# A nanobody against a possible anti-sigma factor antagonist

The starting design is a nanobody (VHH) that lays its CDR3 loop alongside a strand of its target, a possible anti-sigma factor antagonist from Oceanospirillaceae. Every structure and binding effect described here is computed, not measured.

Target sequence: MSNLATVKSDLFLALDGSLDALAVEILKPRFDELVQSHSDVVLVLNKTDFIDSSGIGAIVFLFKRLREVNRKLSLVGVHGQPLELLNHLRINKTIDIN

Starting nanobody: EVQLVESGGGLVQPGGSLRLSCAASGFTFSSYPMSWVRQAPGKGLEWIGRIDTDGSTKYNPSLESLVTISRDNSKNTLYLQMNSLRAEDTATYYCARIDIYDDGNITIMKVYWGQGTTVTVSS

Folding the sequences together gives this model.
Amino acid sequence: MSNLATVKSDLFLALDGSLDALAVEILKPRFDELVQSHSDVVLVLNKTDFIDSSGIGAIVFLFKRLREVNRKLSLVGVHGQPLELLNHLRINKTIDIN
Amino acid sequence: EVQLVESGGGLVQPGGSLRLSCAASGFTFSSYPMSWVRQAPGKGLEWIGRIDTDGSTKYNPSLESLVTISRDNSKNTLYLQMNSLRAEDTATYYCARIDIYDDGNITIMKVYWGQGTTVTVSS
């Protein structure tokens, strides 16, 4: 309620829960829609406490697809295990994590 | 096509008051809740508040004593009244229409932004 994001965007997607193989399967059609929207995308992960290799792959794939249409992906609210894993894998060097 | 144009920004001294306006077109204004959002230089977006179609309002608790949101549906205009302004209230102020789509697993928010109007609170 107090803050939407650190990055201004026309499109915000908020996840509720872990970003694992099952979640990725459910999210894939939505990610397809986000790429087709012609907007920069902010992914809100403040309710995501866990991410596995499937989730990492999905984020990287979304980033690459958005980049192909000259759009940005930003992650906000990243904390705990997802933040540690994304930093360990150096994804923070490529994708803006705020 | 949704269009939102803010106005009324400018330089104001600390302790002063200012009323911002947002002219809306391209949609049925009276049918949508409307919001104000601000962004101070170098800072993230801060939600100020929302006014629903029935005129009821909700505010960011940290700003509630300083701001009042109103609307005039006959003029397609959203207003933000700000009082007792401080230097930290220096920001670009945006009116916004926020459409929320929730399917139980994810929430998607589509935001229609105005261009913003800049308020500078300074001696």

Numbering runs sequentially along each chain, not by an antibody scheme. Binder T107, M109 and V111 form backbone hydrogen bonds with target A14, F12 and D10, respectively, as neighboring strands do in a sheet. Binder I106 rests against target L13, L15, L27 and R30, binder I108 meets target L13, and binder D103 forms a salt bridge with target R30. Framework residues L45, W47, Y94 and W113 hold the target's N-terminal stretch.

## The CDR3 strand and the residues leading into it

Is T107W a gain, a loss or neutral for predicted binding? A large loss. Binder T107 pairs with the backbone of target A14, but with tryptophan there, the nanobody cannot be placed reliably. Threonine is compact and favors strands, so a bulky ring may upset the pairing. The starting design stays.

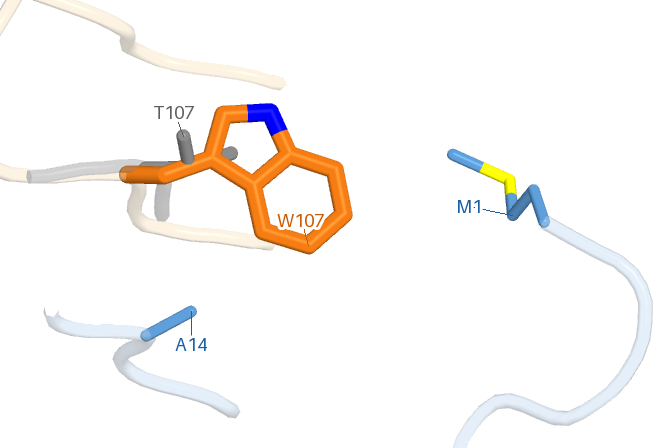
T107W near target M1 and A14, with the old side chain gray, the new one orange and target residues blue. Only one of the repeated predictions is pictured each time, with dashes for its possible hydrogen bonds; some don't hold up in repeat predictions, and the text doesn't count them.

How would binding shift if the binder took on Y101D, I106V and K110Q? It is predicted to weaken. Beforehand, binder Y101 has no lasting contact, K110 grazes target D10 and L11, and binder I106 lies among target leucines. Valine may fill that hydrophobic patch less well, but the variant has no dependable pose and no mutation can be singled out. All three are dropped.

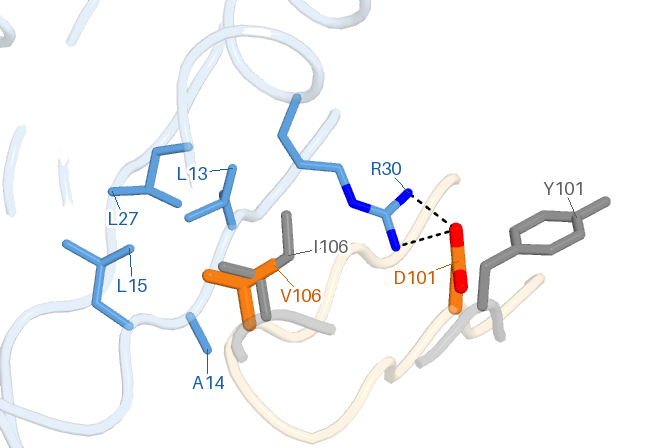
I106V and Y101D with target L13, L15, L27 and R30.

Would ordering N105I give a better binder than the starting design? Yes, a better one is predicted. Binder N105 only brushes target D16 and I26, whereas isoleucine makes a backbone hydrogen bond with D16 and leans on I26. Binder I106 also trades target R30 for I26. A nonpolar, strand-favoring residue plausibly extends the pairing while covering part of the helix. N105I is carried forward.

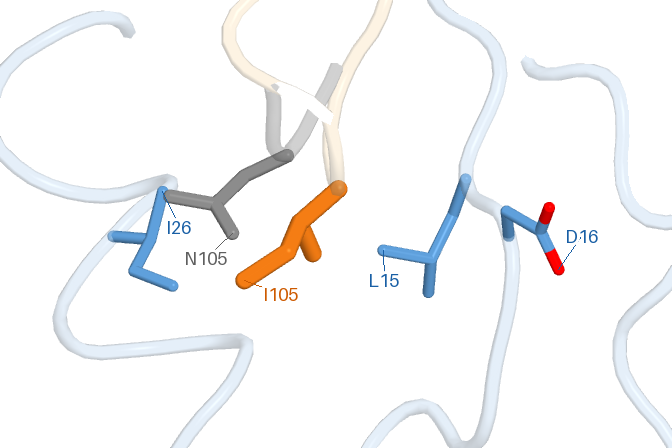
N105I with target L15, D16 and I26.

Relative to the best design so far, is the Y101D variant a tighter or a looser binder? Tighter, by prediction. The tyrosine has no steady partner, while aspartate forms a salt bridge with the positively charged target R30, which likely explains the gain. Binder W47 also picks up a backbone hydrogen bond with target S2. Y101D is kept, showing that a mutation from a losing combination can help in another setting.

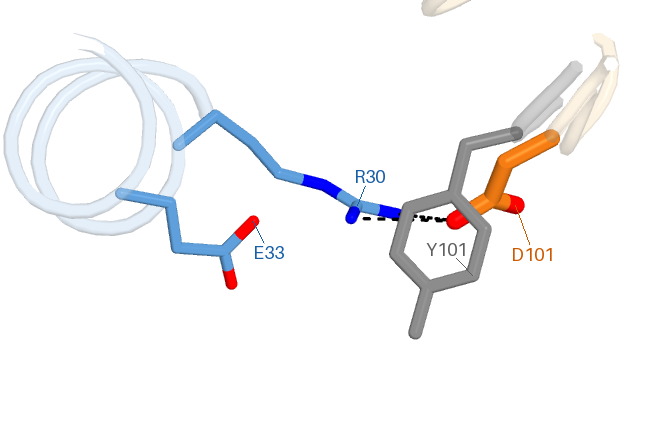
Y101D with target R30 and E33.

## Side chains along the paired strands

Do D101W, G104D and M109K amount to a gain, a loss or no change in binding? A predicted loss. Tryptophan gives up the salt bridge to target R30, and binder position 104 loses its faint touch on target D16. Binder K109 still bonds to and rests on target F12 but lacks methionine's contact with target M1. The missing salt bridge is a reasonable suspect, though not an isolated one. None is kept.

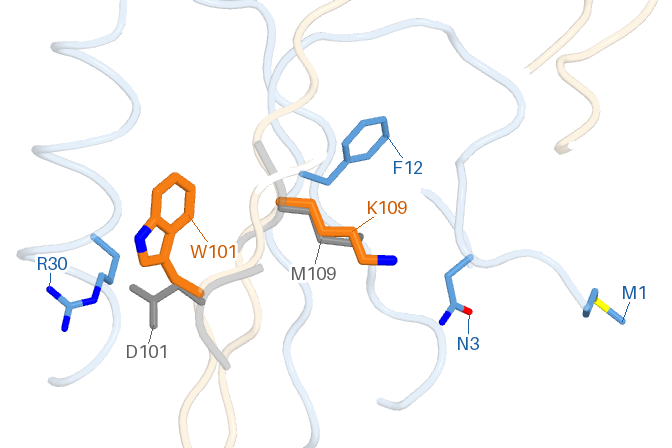
M109K and D101W with target M1, N3, F12 and R30.

What would I105H, M109H and V111N do to binding? It is expected to weaken sharply, so they are set aside. The original residues pair with the backbone of target D16, F12 and D10, and binder M109 and V111 also cover the F12 ring. The variant finds no convincing placement. More polar side chains may suit that surface poorly, though their separate effects are unknown.

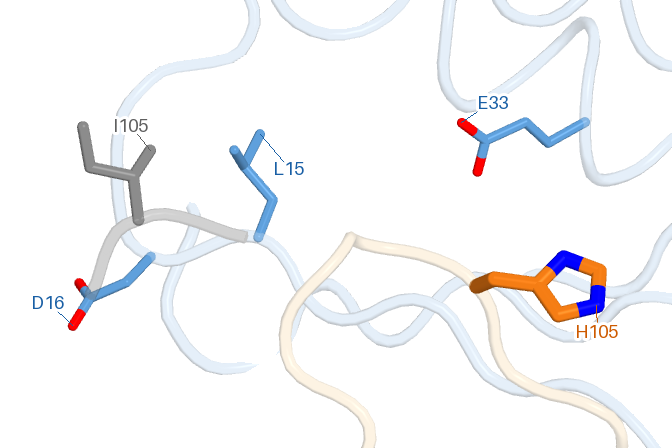
I105H, with the variant laid onto the earlier design's pose, near target L15, D16 and E33.

Would a variant with D101Y, T107Y and I108L be a better binder to order? No, it is predicted to be far worse. It removes the charge that pairs with target R30, puts a ring opposite target A14, and reshapes the side chain lying against target L13 and R30. Any of these could matter, and no trustworthy pose emerges to tell them apart. The design is unchanged.

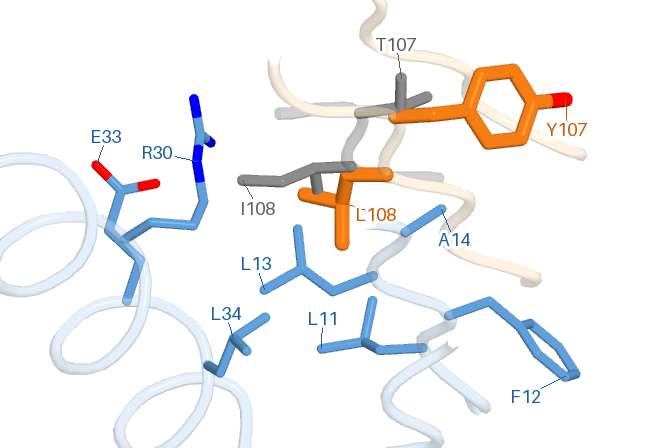
I108L and T107Y with target L13, A14, R30 and their neighbors.

Against the best design so far, do T107W, I108F and M109N make binding tighter or looser? Much looser, as modelled, and they are discarded. These positions normally pair with target A14 and F12 and cover target L13, but the variant's placement is uncertain. T107W has already hurt on its own and may be enough here, so this says little about the other two.

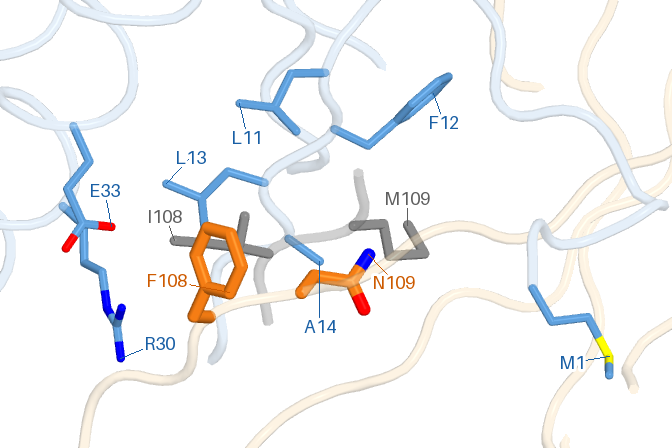
I108F and M109N with target M1, F12, L13 and R30.

## The face toward the target helix

Do D103L, I105Y and K110R count as a gain, a loss or neutral? A gain in predicted binding. Binder D103, by now only skimming target R30, becomes a leucine that lies against target I26 and R30. Binder Y105 keeps the backbone bond to target D16, spreads over D16, G17 and A23, and hydrogen-bonds to D20 and the backbone of A23. Binder R110 meets target L11 as lysine did. Tyrosine's ring and hydroxyl seem well suited to this partly polar corner, but the credit belongs to the set, and all three are carried forward.

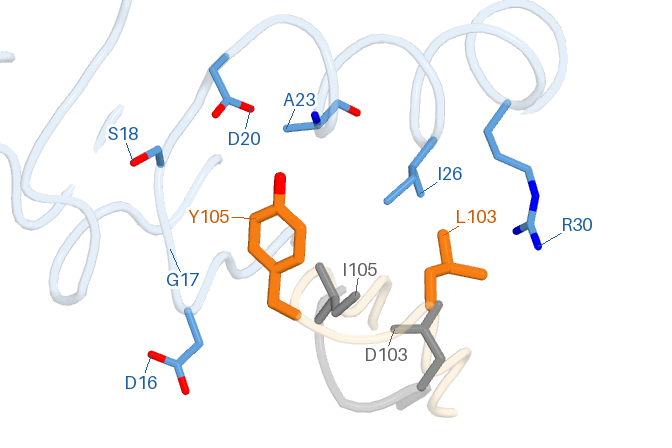
I105Y and D103L with target D16, G17, D20, A23, I26 and R30.

How would binding respond to L103S? It is predicted to stay about the same. Serine gives up leucine's packing against target I26 and R30, retaining only a glancing touch on R30, and the pose shifts. Binder Y105 gains target L15 but loses its bond to A23. Leucine's contacts therefore appear dispensable, although L103 stays.

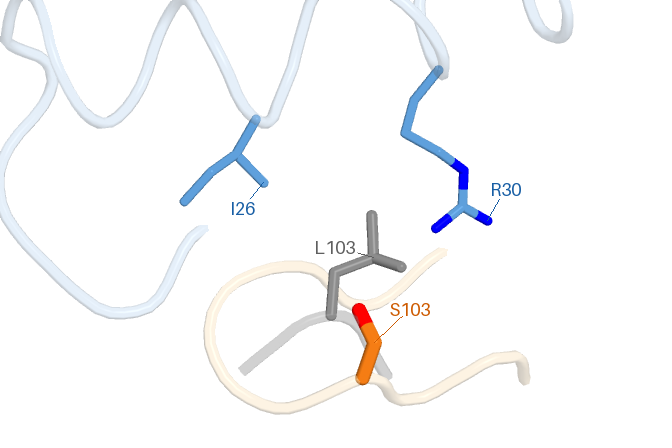
L103S with target I26 and R30.

Would ordering I106M, T107A and I108L improve on the current binder? No, the prediction is a worse binder. Binder M106 keeps target L27 but swaps A23 and I26 for L13 and R30. Binder A107 preserves the backbone bond to target A14, while binder L108 loses target R30. Binder Y105 also sheds several contacts, suggesting that the combination seats this end of the loop less snugly. It is not adopted.

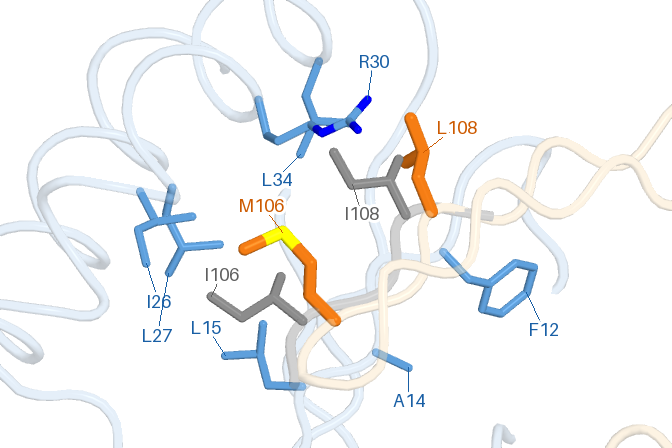
I106M and I108L with target L15, I26, L27 and R30.

## Around target F12 and its strand

Compared with the best design so far, does M109R bind more tightly or more loosely? Far more loosely, by prediction. Arginine keeps both the backbone bond and the packing with target F12, so local contacts do not explain the drop. Elsewhere, binder D101 loses its salt bridge to target R30, and binder Y105 and I106 each lose a contact with target A23. The long, charged side chain may disturb how the whole loop sits. M109 remains.

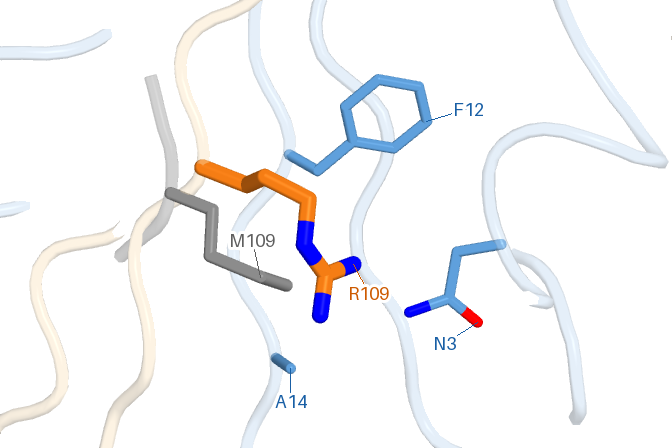
M109R with target N3, F12 and A14.

Are T107F, I108V and V111N together a gain, a loss or neutral? A large predicted loss, so none is retained. The original residues pair with target A14 and D10 and cover target L13 and F12, while the variant settles into no reliable arrangement. Added bulk at 107 and less hydrophobic surface at 108 and 111 are all possible causes.

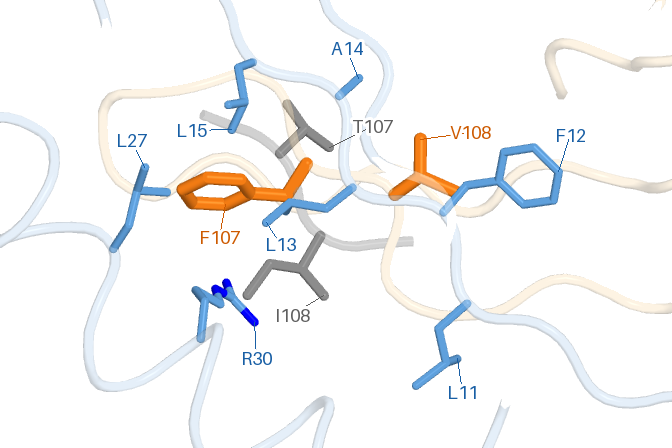
T107F and I108V with target F12, L13, A14 and R30.

Which way would binding move with Y105F, T107Q and V111L? It is expected to weaken greatly. Phenylalanine lacks the hydroxyl that binder Y105 can offer target D20, and the other mutations replace beta-branched residues opposite target A14 and D10. With no credible pose, the loss cannot be pinned on the hydroxyl. The set is dropped.

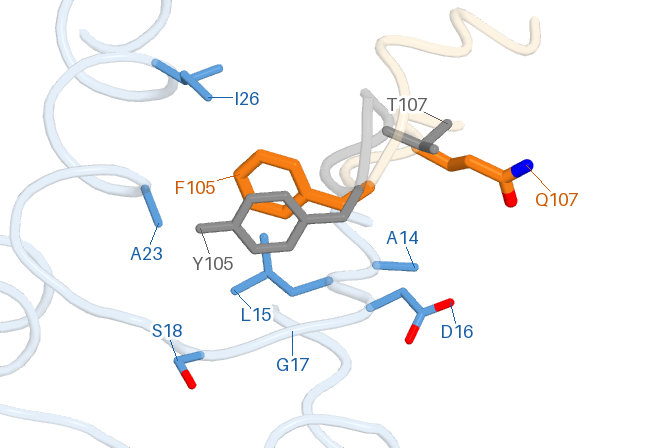
Y105F and T107Q with target A14, D16, G17 and A23.

Would V111L alone give a better binder? No, a far worse one is predicted. Binder V111 pairs with the backbone of target D10 and nestles against D10 and F12, whereas the leucine variant cannot be positioned with confidence. Leucine is also hydrophobic, so valine's size or strand preference probably matters. This mutation could account for the previous loss by itself, and V111 stays.

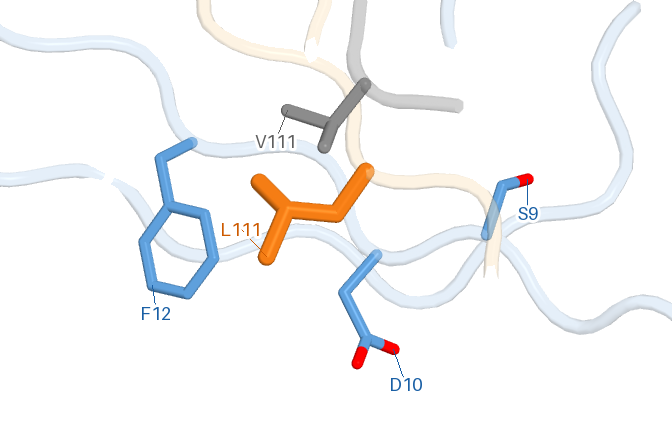
V111L with target S9, D10 and F12.

## Between the target's strand and helix

Next to the best design so far, is a variant with L103V, I106M and I108W tighter or looser? Much looser, as computed, and it is set aside. The original side chains together cover target L13, A23, I26, L27 and R30, and the variant has no clear placement. Tryptophan may be too large here, though methionine at 106 has also appeared in an earlier losing set.

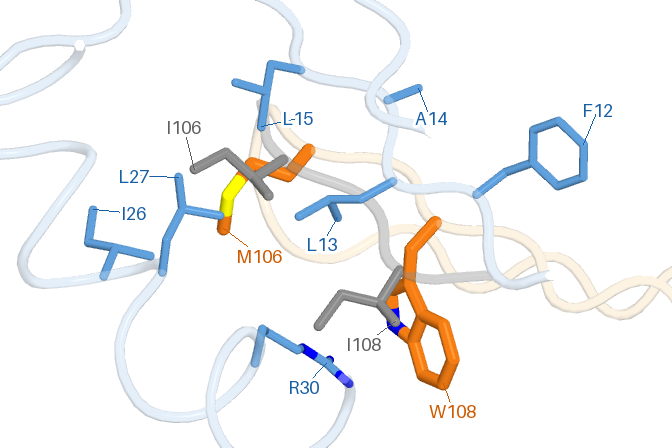
I106M and I108W with target L13, I26, L27 and R30.

Is I106R a gain, a loss or neutral for binding? A large predicted loss. Binder I106 sits against the nonpolar target residues A23, I26 and L27, and with arginine no well-defined complex appears. Burying a charge in that patch is probably costly. I106 is retained.

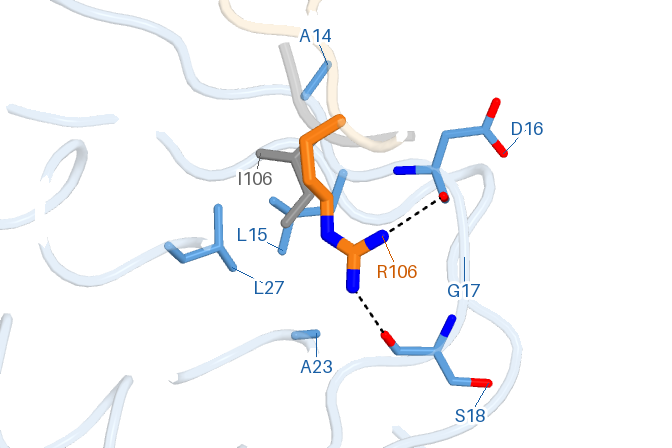
I106R with target L15, D16, A23 and L27.

## The whole interface

The best design overall carries Y101D, D103L, N105Y (by way of isoleucine) and K110R. It is predicted to bind far better than the start, with moderate confidence in its modelled interface.

Final nanobody: EVQLVESGGGLVQPGGSLRLSCAASGFTFSSYPMSWVRQAPGKGLEWIGRIDTDGSTKYNPSLESLVTISRDNSKNTLYLQMNSLRAEDTATYYCARIDIDDLGYITIMRVYWGQGTTVTVSS

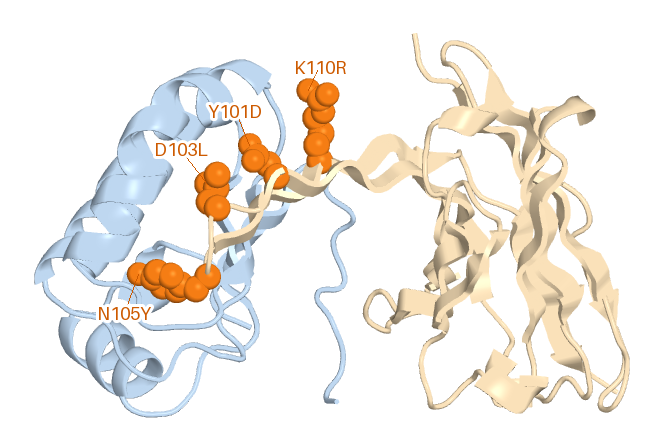
The final complex, with the target pale blue, the binder pale orange and side chains that differ from the start as orange spheres.

## What this target wants from a binder

The predictions favor a CDR3 strand whose positions 105, 107, 109 and 111 pair with the backbone of target D16, A14, F12 and D10, while the framework holds the target's N-terminal stretch. Along that strand they favor compact threonine at 107, isoleucines at 106 and 108 against the target's hydrophobic patch, and methionine at 109 and valine at 111 over target F12.

Nearby, they favor aspartate at binder 101 to meet target R30. Position 105 benefits from a side chain that reaches the target helix, either isoleucine or, in the best combination, a tyrosine that also hydrogen-bonds to target D20. Binder 103 accepts leucine or serine, and the separate value of R110 is untested.

The predictions argue against tryptophan at 107, arginine at 106 or 109, and even the modest step to leucine at 111. Other large residues at 107 and replacements for I108 also look risky, though that evidence comes only from combined mutations.